Side-chain swaps in a minibinder against a helix-turn-helix regulator

The binder covers a surface made mostly of loops and strands on its target, a helix-turn-helix transcriptional regulator from Burkholderiaceae. Leucine, isoleucine and valine side chains give this surface a hydrophobic character, while arginines, a threonine and an aspartate offer polar partners. The binder is a helical miniprotein of 91 residues. All structures and binding effects described here are computed, and none has been checked by experiment.

Target sequence: MSGTSKLDARLSSSCAQYTPVASHIVPEATAINGKHLIDPVLRLPEVLEIVRVGRTTLLKMVKDGTFPQPLHLTARIRVWRLSAVQKFLVSAEGE

Starting binder: SLDRAAPELERLAAEGKVSVGDFLERFAAAAGEEPGLSDQQKLARMGEIIDRVIARMEAKGLEESAEAFREFRAINRDMAREVAEEDRRSQ

In the starting design, L24 on the binder's second helix rests against target L71, L73, V79 and R81. The third helix covers target L73 through R76, and the fourth reaches from target H36 and V41 to R43, R76 and I77. Each variant is made from the running best, initially this design, and compared with it. Swaps always refer to binder residues.

The first variant, E25V/D39N, is a poorer predicted binder. Binder E25, on the second helix, only grazes target L71. Binder D39, on the third, lies against target T74, hydrogen bonds to the backbone of A75 and forms a salt bridge with R76. Asparagine has a similar shape but no charge, which may matter here. However, the variant cannot be placed reliably on the target, and the effects of the two swaps cannot be separated.

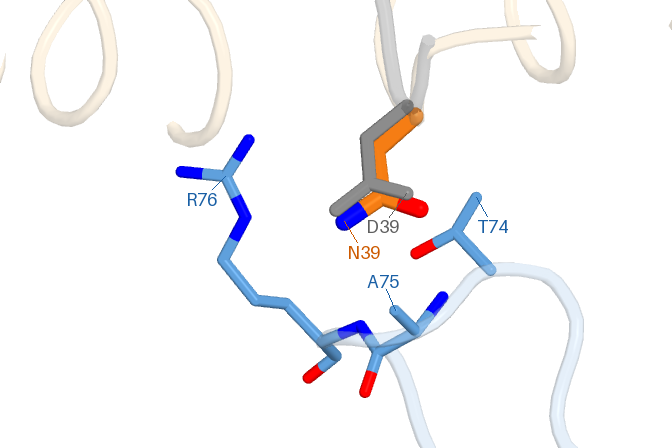
D39N is shown on the earlier design's pose, with the old side chain in gray, the new one in orange and target T74, A75 and R76 in blue. These views use one predicted model apiece and draw its polar contacts as dashes; only those that persist from model to model count as bonds in the text.

V18L leaves predicted binding about the same. The position lies in a binder loop, where neither valine nor the longer leucine keeps steady contact with the target. The starting design remains the running best.

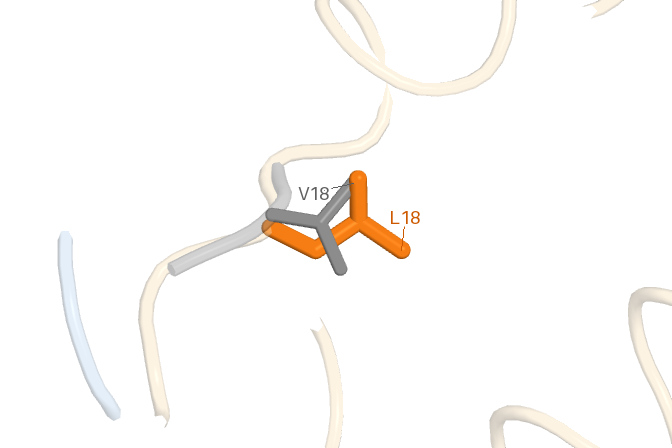
V18L is shown with the old binder laid onto the new pose and no target residue near enough to draw.

E82R also makes little difference to predicted affinity and is set aside. Binder E82, on the fourth helix, forms a salt bridge with target R43, so reversing its charge might be expected to hurt. The result suggests that this pair is dispensable, although the variant has no dependable pose to show how arginine is accommodated.

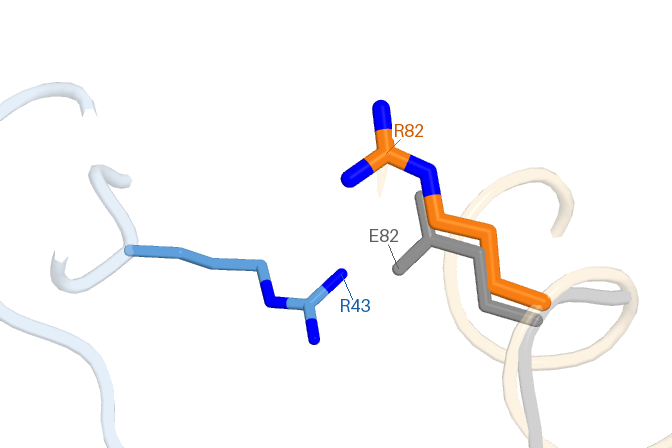
E82R is shown on the earlier design's pose beside target R43.

With S65H, predicted binding is stronger, and this variant becomes the running best. Neither residue at this fourth-helix position holds a steady target contact, so the benefit appears indirect. Elsewhere, binder G21 gains a backbone-to-backbone hydrogen bond with target D39, binder D22 pairs with target R81, and binder F27 settles against target L73. These may outweigh the lost contacts of binder D39 with target A75 and binder L43 with target T74.

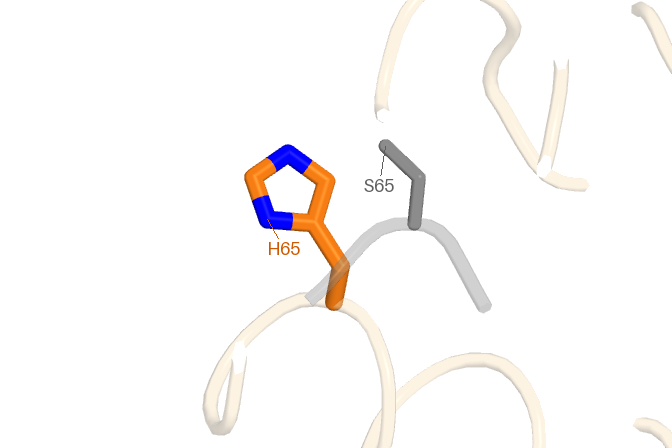
S65H is shown with no target residue close enough to draw.

The predicted effect of H65Q is negative, so histidine stays. Glutamine is also polar but lacks the ring, which may be useful here. With no steady contact for histidine and no reliable pose for the variant, the contacts cannot confirm this.

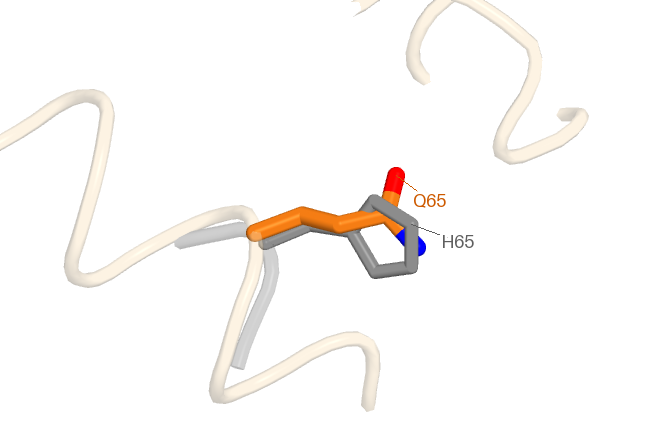
H65Q is shown on the earlier design's pose, with no target residue in drawing range.

A28T/D39H is less likely to bind, by the model. On the second helix, A28 sits against target L73, whereas threonine only brushes target H72. Histidine at binder position 39 still meets target T74 but gives up the salt bridge to R76. Binder L24 and F27 also lose hydrophobic contacts, while binder L43 reaches target T74 and binder D78 pairs with target R43. Either swap could account for the decline.

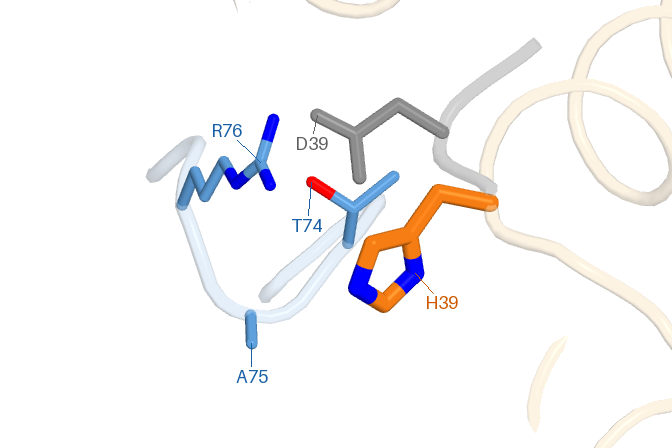
D39H is shown with target T74, A75 and R76.

Predicted affinity decreases with S19T. Serine in this binder loop rests against target D39, and threonine does not hold that contact. The interactions that binder G21, D22 and F27 gained with S65H disappear, and the earlier third-helix contacts return. The extra methyl group may keep the loop from seating closely.

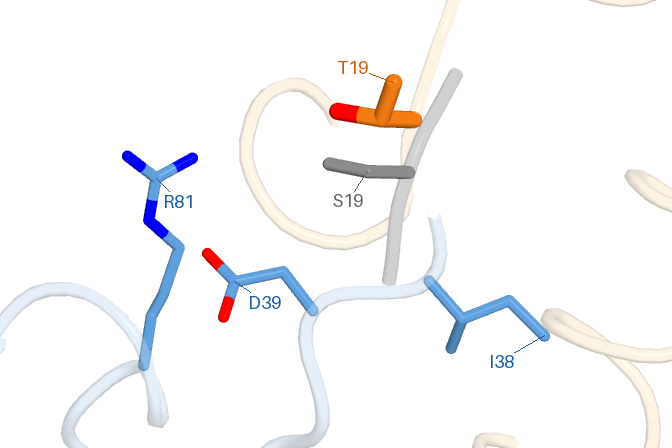
S19T is shown with target I38, D39 and R81.

E67R gives a poorer predicted binder. The glutamate, on the fourth helix, has no lasting target contact, and the variant's placement is uncertain. Added positive charge might be unwelcome near an arginine-rich site, but no specific contact explains the result.

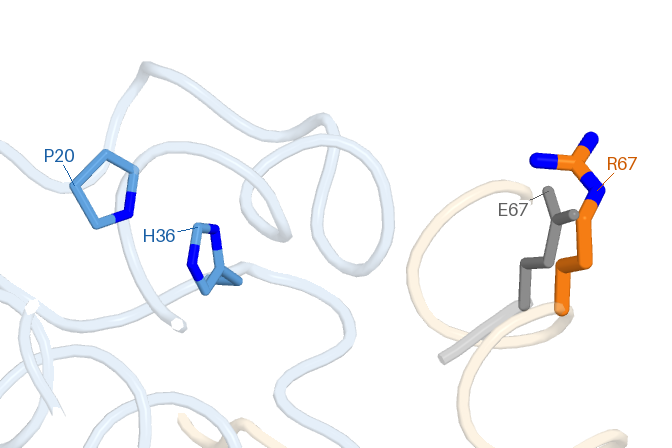
E67R is shown with target P20 and H36.

With D39Y, predicted binding is weaker. Tyrosine keeps neither the aspartate's packing against target T74 and R76 nor its salt bridge to R76, and a new pair between binder D78 and target R43 does not make up the difference. Because this swap comes alone, it is the clearest sign that a small acidic side chain suits the position.

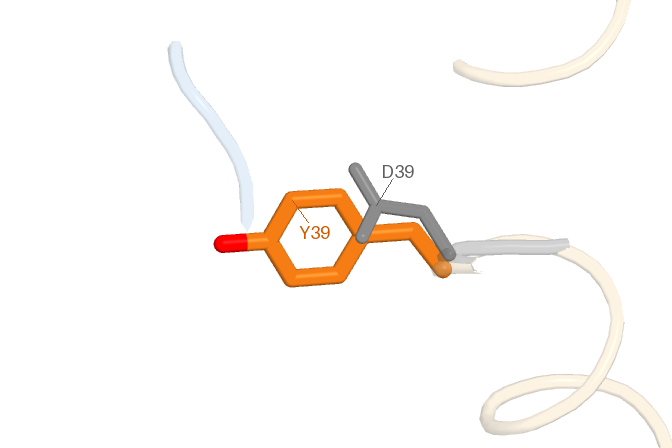
D39Y is shown with the old binder laid onto the new pose and no target residue close enough to draw.

I75M brings a large increase in predicted affinity and is carried forward. In the running best, this fourth-helix isoleucine touches target R43, while methionine reaches both R43 and V41. Its longer, unbranched and flexible side chain probably fits better between the valine and the nonpolar stem of the arginine. The gain comes even though binder V83 loses contact with target I77.

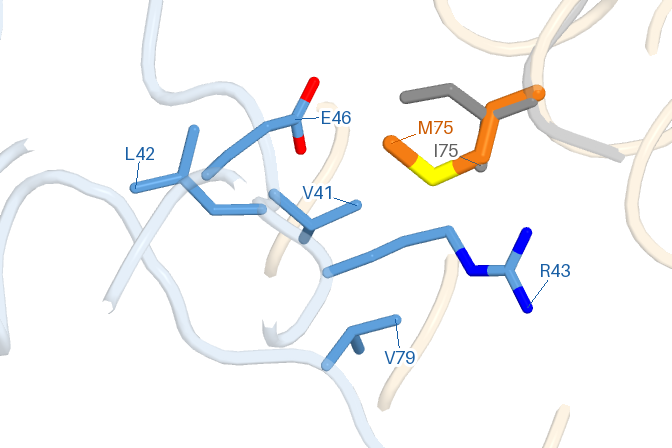
I75M is shown with the old binder laid onto the new pose, among target V41, L42, R43, E46 and V79.

V18L, now made on the S65H/I75M design, has a strongly negative predicted effect. Valine has no steady target contact, and leucine just skims target L37. Binder F27 and A28 both come away from target L73, while binder L43 gains target T74. The larger loop residue may shift the second helix in this setting, although the same swap is neutral in the starting design.

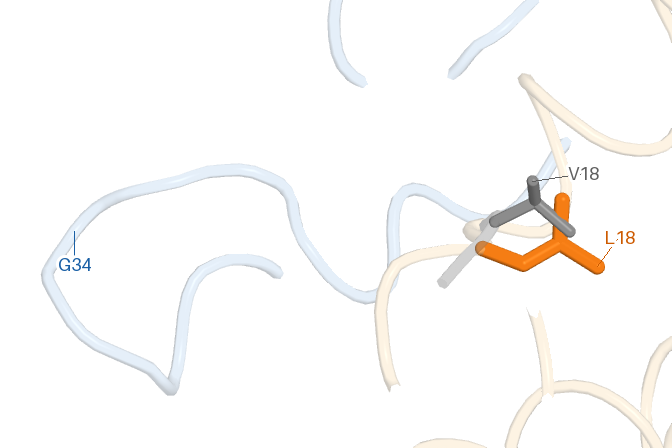
V18L is shown with target G34.

V83Y weakens predicted binding. Valine on the fourth helix leans on target R76. Tyrosine spreads across target T74, R76 and I77 and hydrogen bonds to T74 and the R76 backbone, but binder D39 loses its packing and salt bridge with R76. The ring seems to gain its contacts at the expense of a more valuable one.

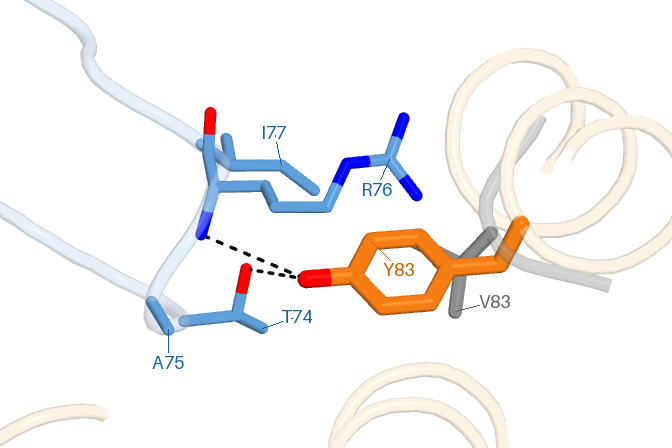
V83Y is shown with the old binder laid onto the new pose, beside target T74, A75, R76 and I77.

V18L/L24A is a better predicted binder, and both swaps enter the running best. Position 18 has no steady target contact before or after. Binder L24 presses against target V41, L71 and V79, which alanine touches only lightly. Binder S19 moves from target D39 to I38, binder V20 gains a backbone hydrogen bond with I38, and binder D39 regains its bond to target A75, though binder A28 and L43 lose some packing.

Since V18L alone is strongly unfavorable on the same background, L24A makes the difference in this pair, perhaps by letting the two backbones approach each other. Its effect without V18L is untested.

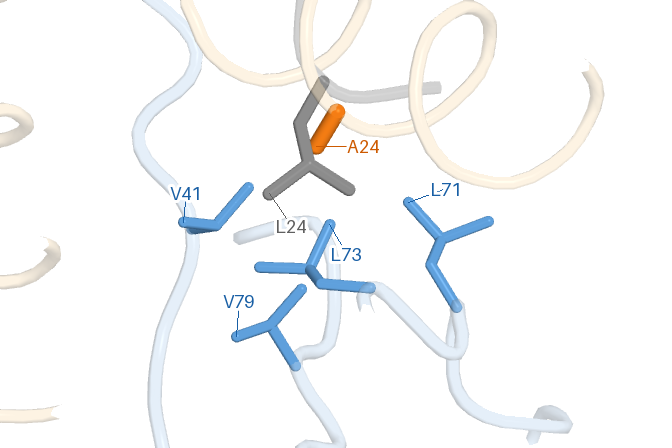
L24A is shown with target V41, L71, L73 and V79.

Predicted affinity decreases sharply with L43E. Both side chains touch target T74 from the third helix, but the variant loses the salt bridge from binder D39 to target R76 and the backbone bond from binder V20 to target I38. Some new packing appears elsewhere. A second carboxylate one helical turn from binder D39 may repel it, and partly burying a charge is generally costly.

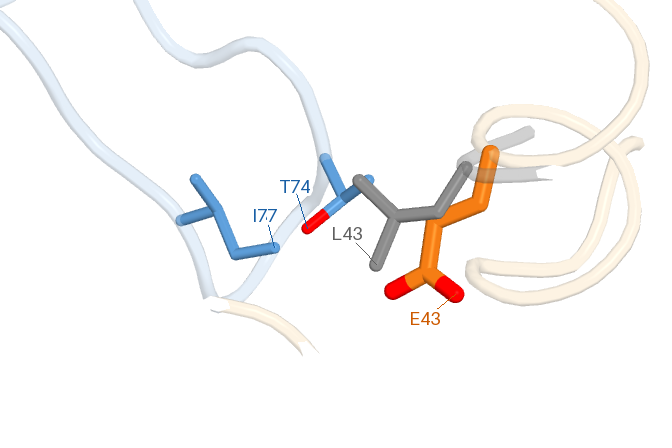
L43E is shown with target T74 and I77.

G21N/E82L is much less likely to bind, by the model. Glycine, early in the second helix, bonds backbone to backbone with target D39. Asparagine hydrogen bonds to that residue too and contacts target R81, but binder D22 loses its salt bridge to R81 and binder V20 leaves target P40. Leucine at position 82 drops the salt bridge to target R43, which binder D78 takes up. Crowding at position 21 is plausible, given the earlier tolerance of E82R, but neither swap is isolated.

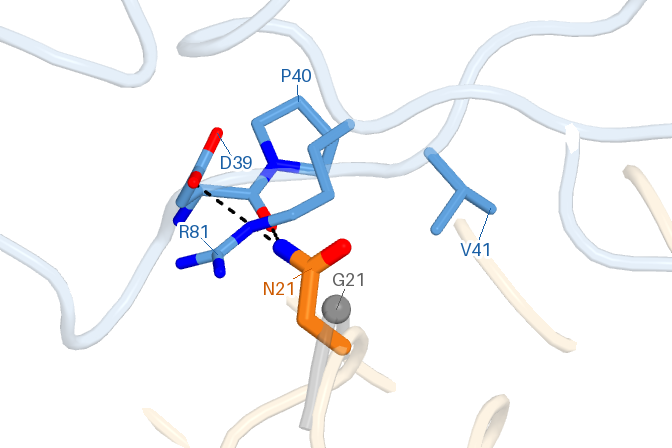
G21N is shown with target D39, P40, V41 and R81.

The predicted effect of E86I is roughly neutral, and it is not kept. Glutamate near the end of the fourth helix forms a salt bridge with target R76, which isoleucine scarcely reaches. Binder D39 and D87 also pair with that arginine, which may make E86 redundant.

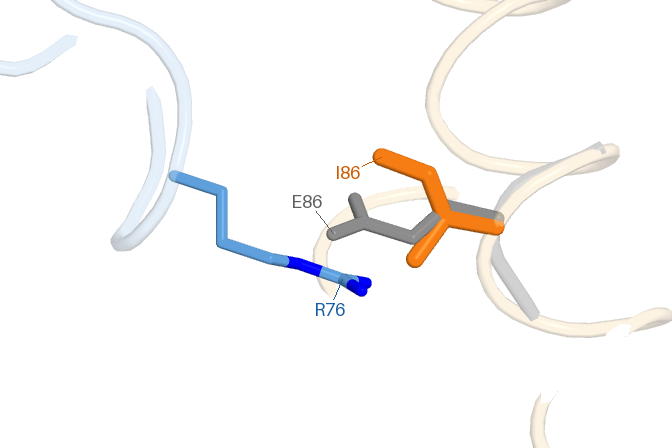
E86I is shown with the old binder laid onto the new pose, next to target R76.

F27V leaves predicted binding essentially unchanged, so phenylalanine stays. Its ring on the second helix lies against target L73, and the smaller valine makes only a glancing contact. Binder A28 and F72 now meet L73, which probably compensates.

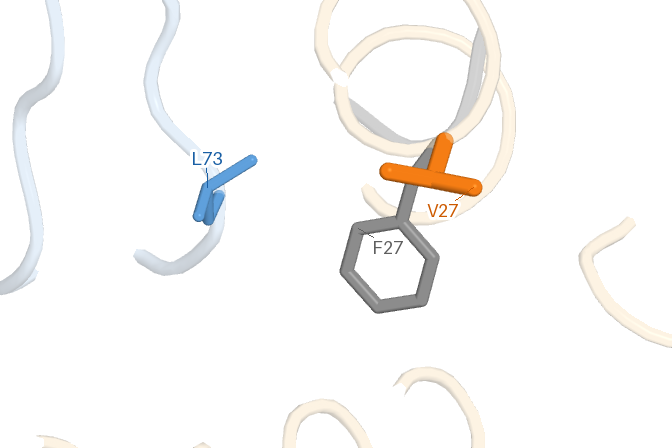
F27V is shown with target L73.

K42Y is a poorer predicted binder. Lysine on the third helix lies along target T74, whereas tyrosine hardly touches it, and binder F27 loses target L73. A flexible chain may follow this edge of the target better than a rigid ring.

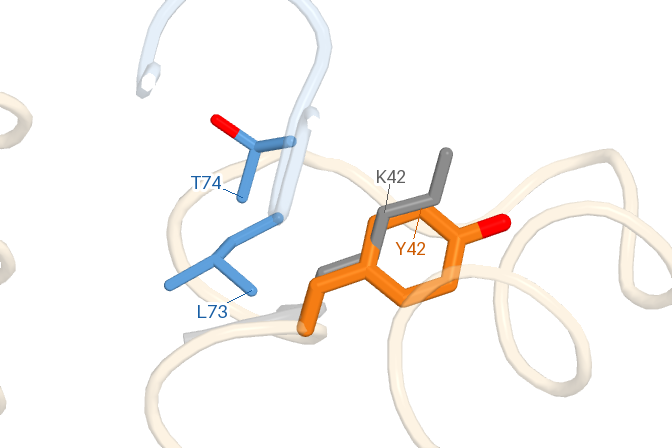
K42Y is shown with target L73 and T74.

The best design overall is V18L/L24A/S65H/I75M. It is a far better predicted binder than the start, and its interface is modeled with confidence.

Final binder: SLDRAAPELERLAAEGKLSVGDFAERFAAAAGEEPGLSDQQKLARMGEIIDRVIARMEAKGLEEHAEAFREFRAMNRDMAREVAEEDRRSQ

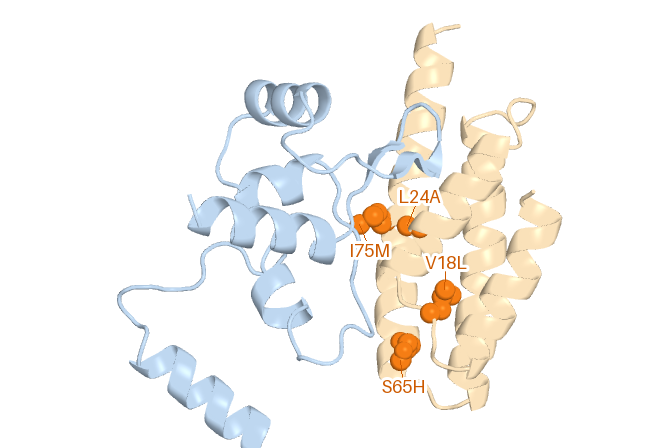
The final complex is shown with the target in pale blue, the binder in pale orange and the side chains that differ from the start as orange spheres.

For this target, the predictions favor a hydrophobic center with polar anchors on either side. In the center, binder F27, M46, F72, M75 and M79 cover target V41, R43, L73 and I77, with flexible methionine much preferred to isoleucine at position 75. On one side, binder V20 and G21 bond to the backbone of target I38 and D39, while binder D22 and E25 pair with target R81. Small residues appear to suit this region: serine at 19, probably glycine at 21, and alanine at 24 when leucine occupies 18. Histidine is favored at 65 and touches target L37 in the final model.

On the other side, the predictions favor aspartate at binder position 39 facing target R76, supported by lysine at 42 and leucine at 43 against target T74. Binder positions 27, 82 and 86 each tolerate the single swap tried there. The changes to avoid, by the model, are tyrosine at 39, 42 or 83, a negative charge at 43 and arginine at 67, along with added contacts that displace the salt bridge from binder D39 to target R76.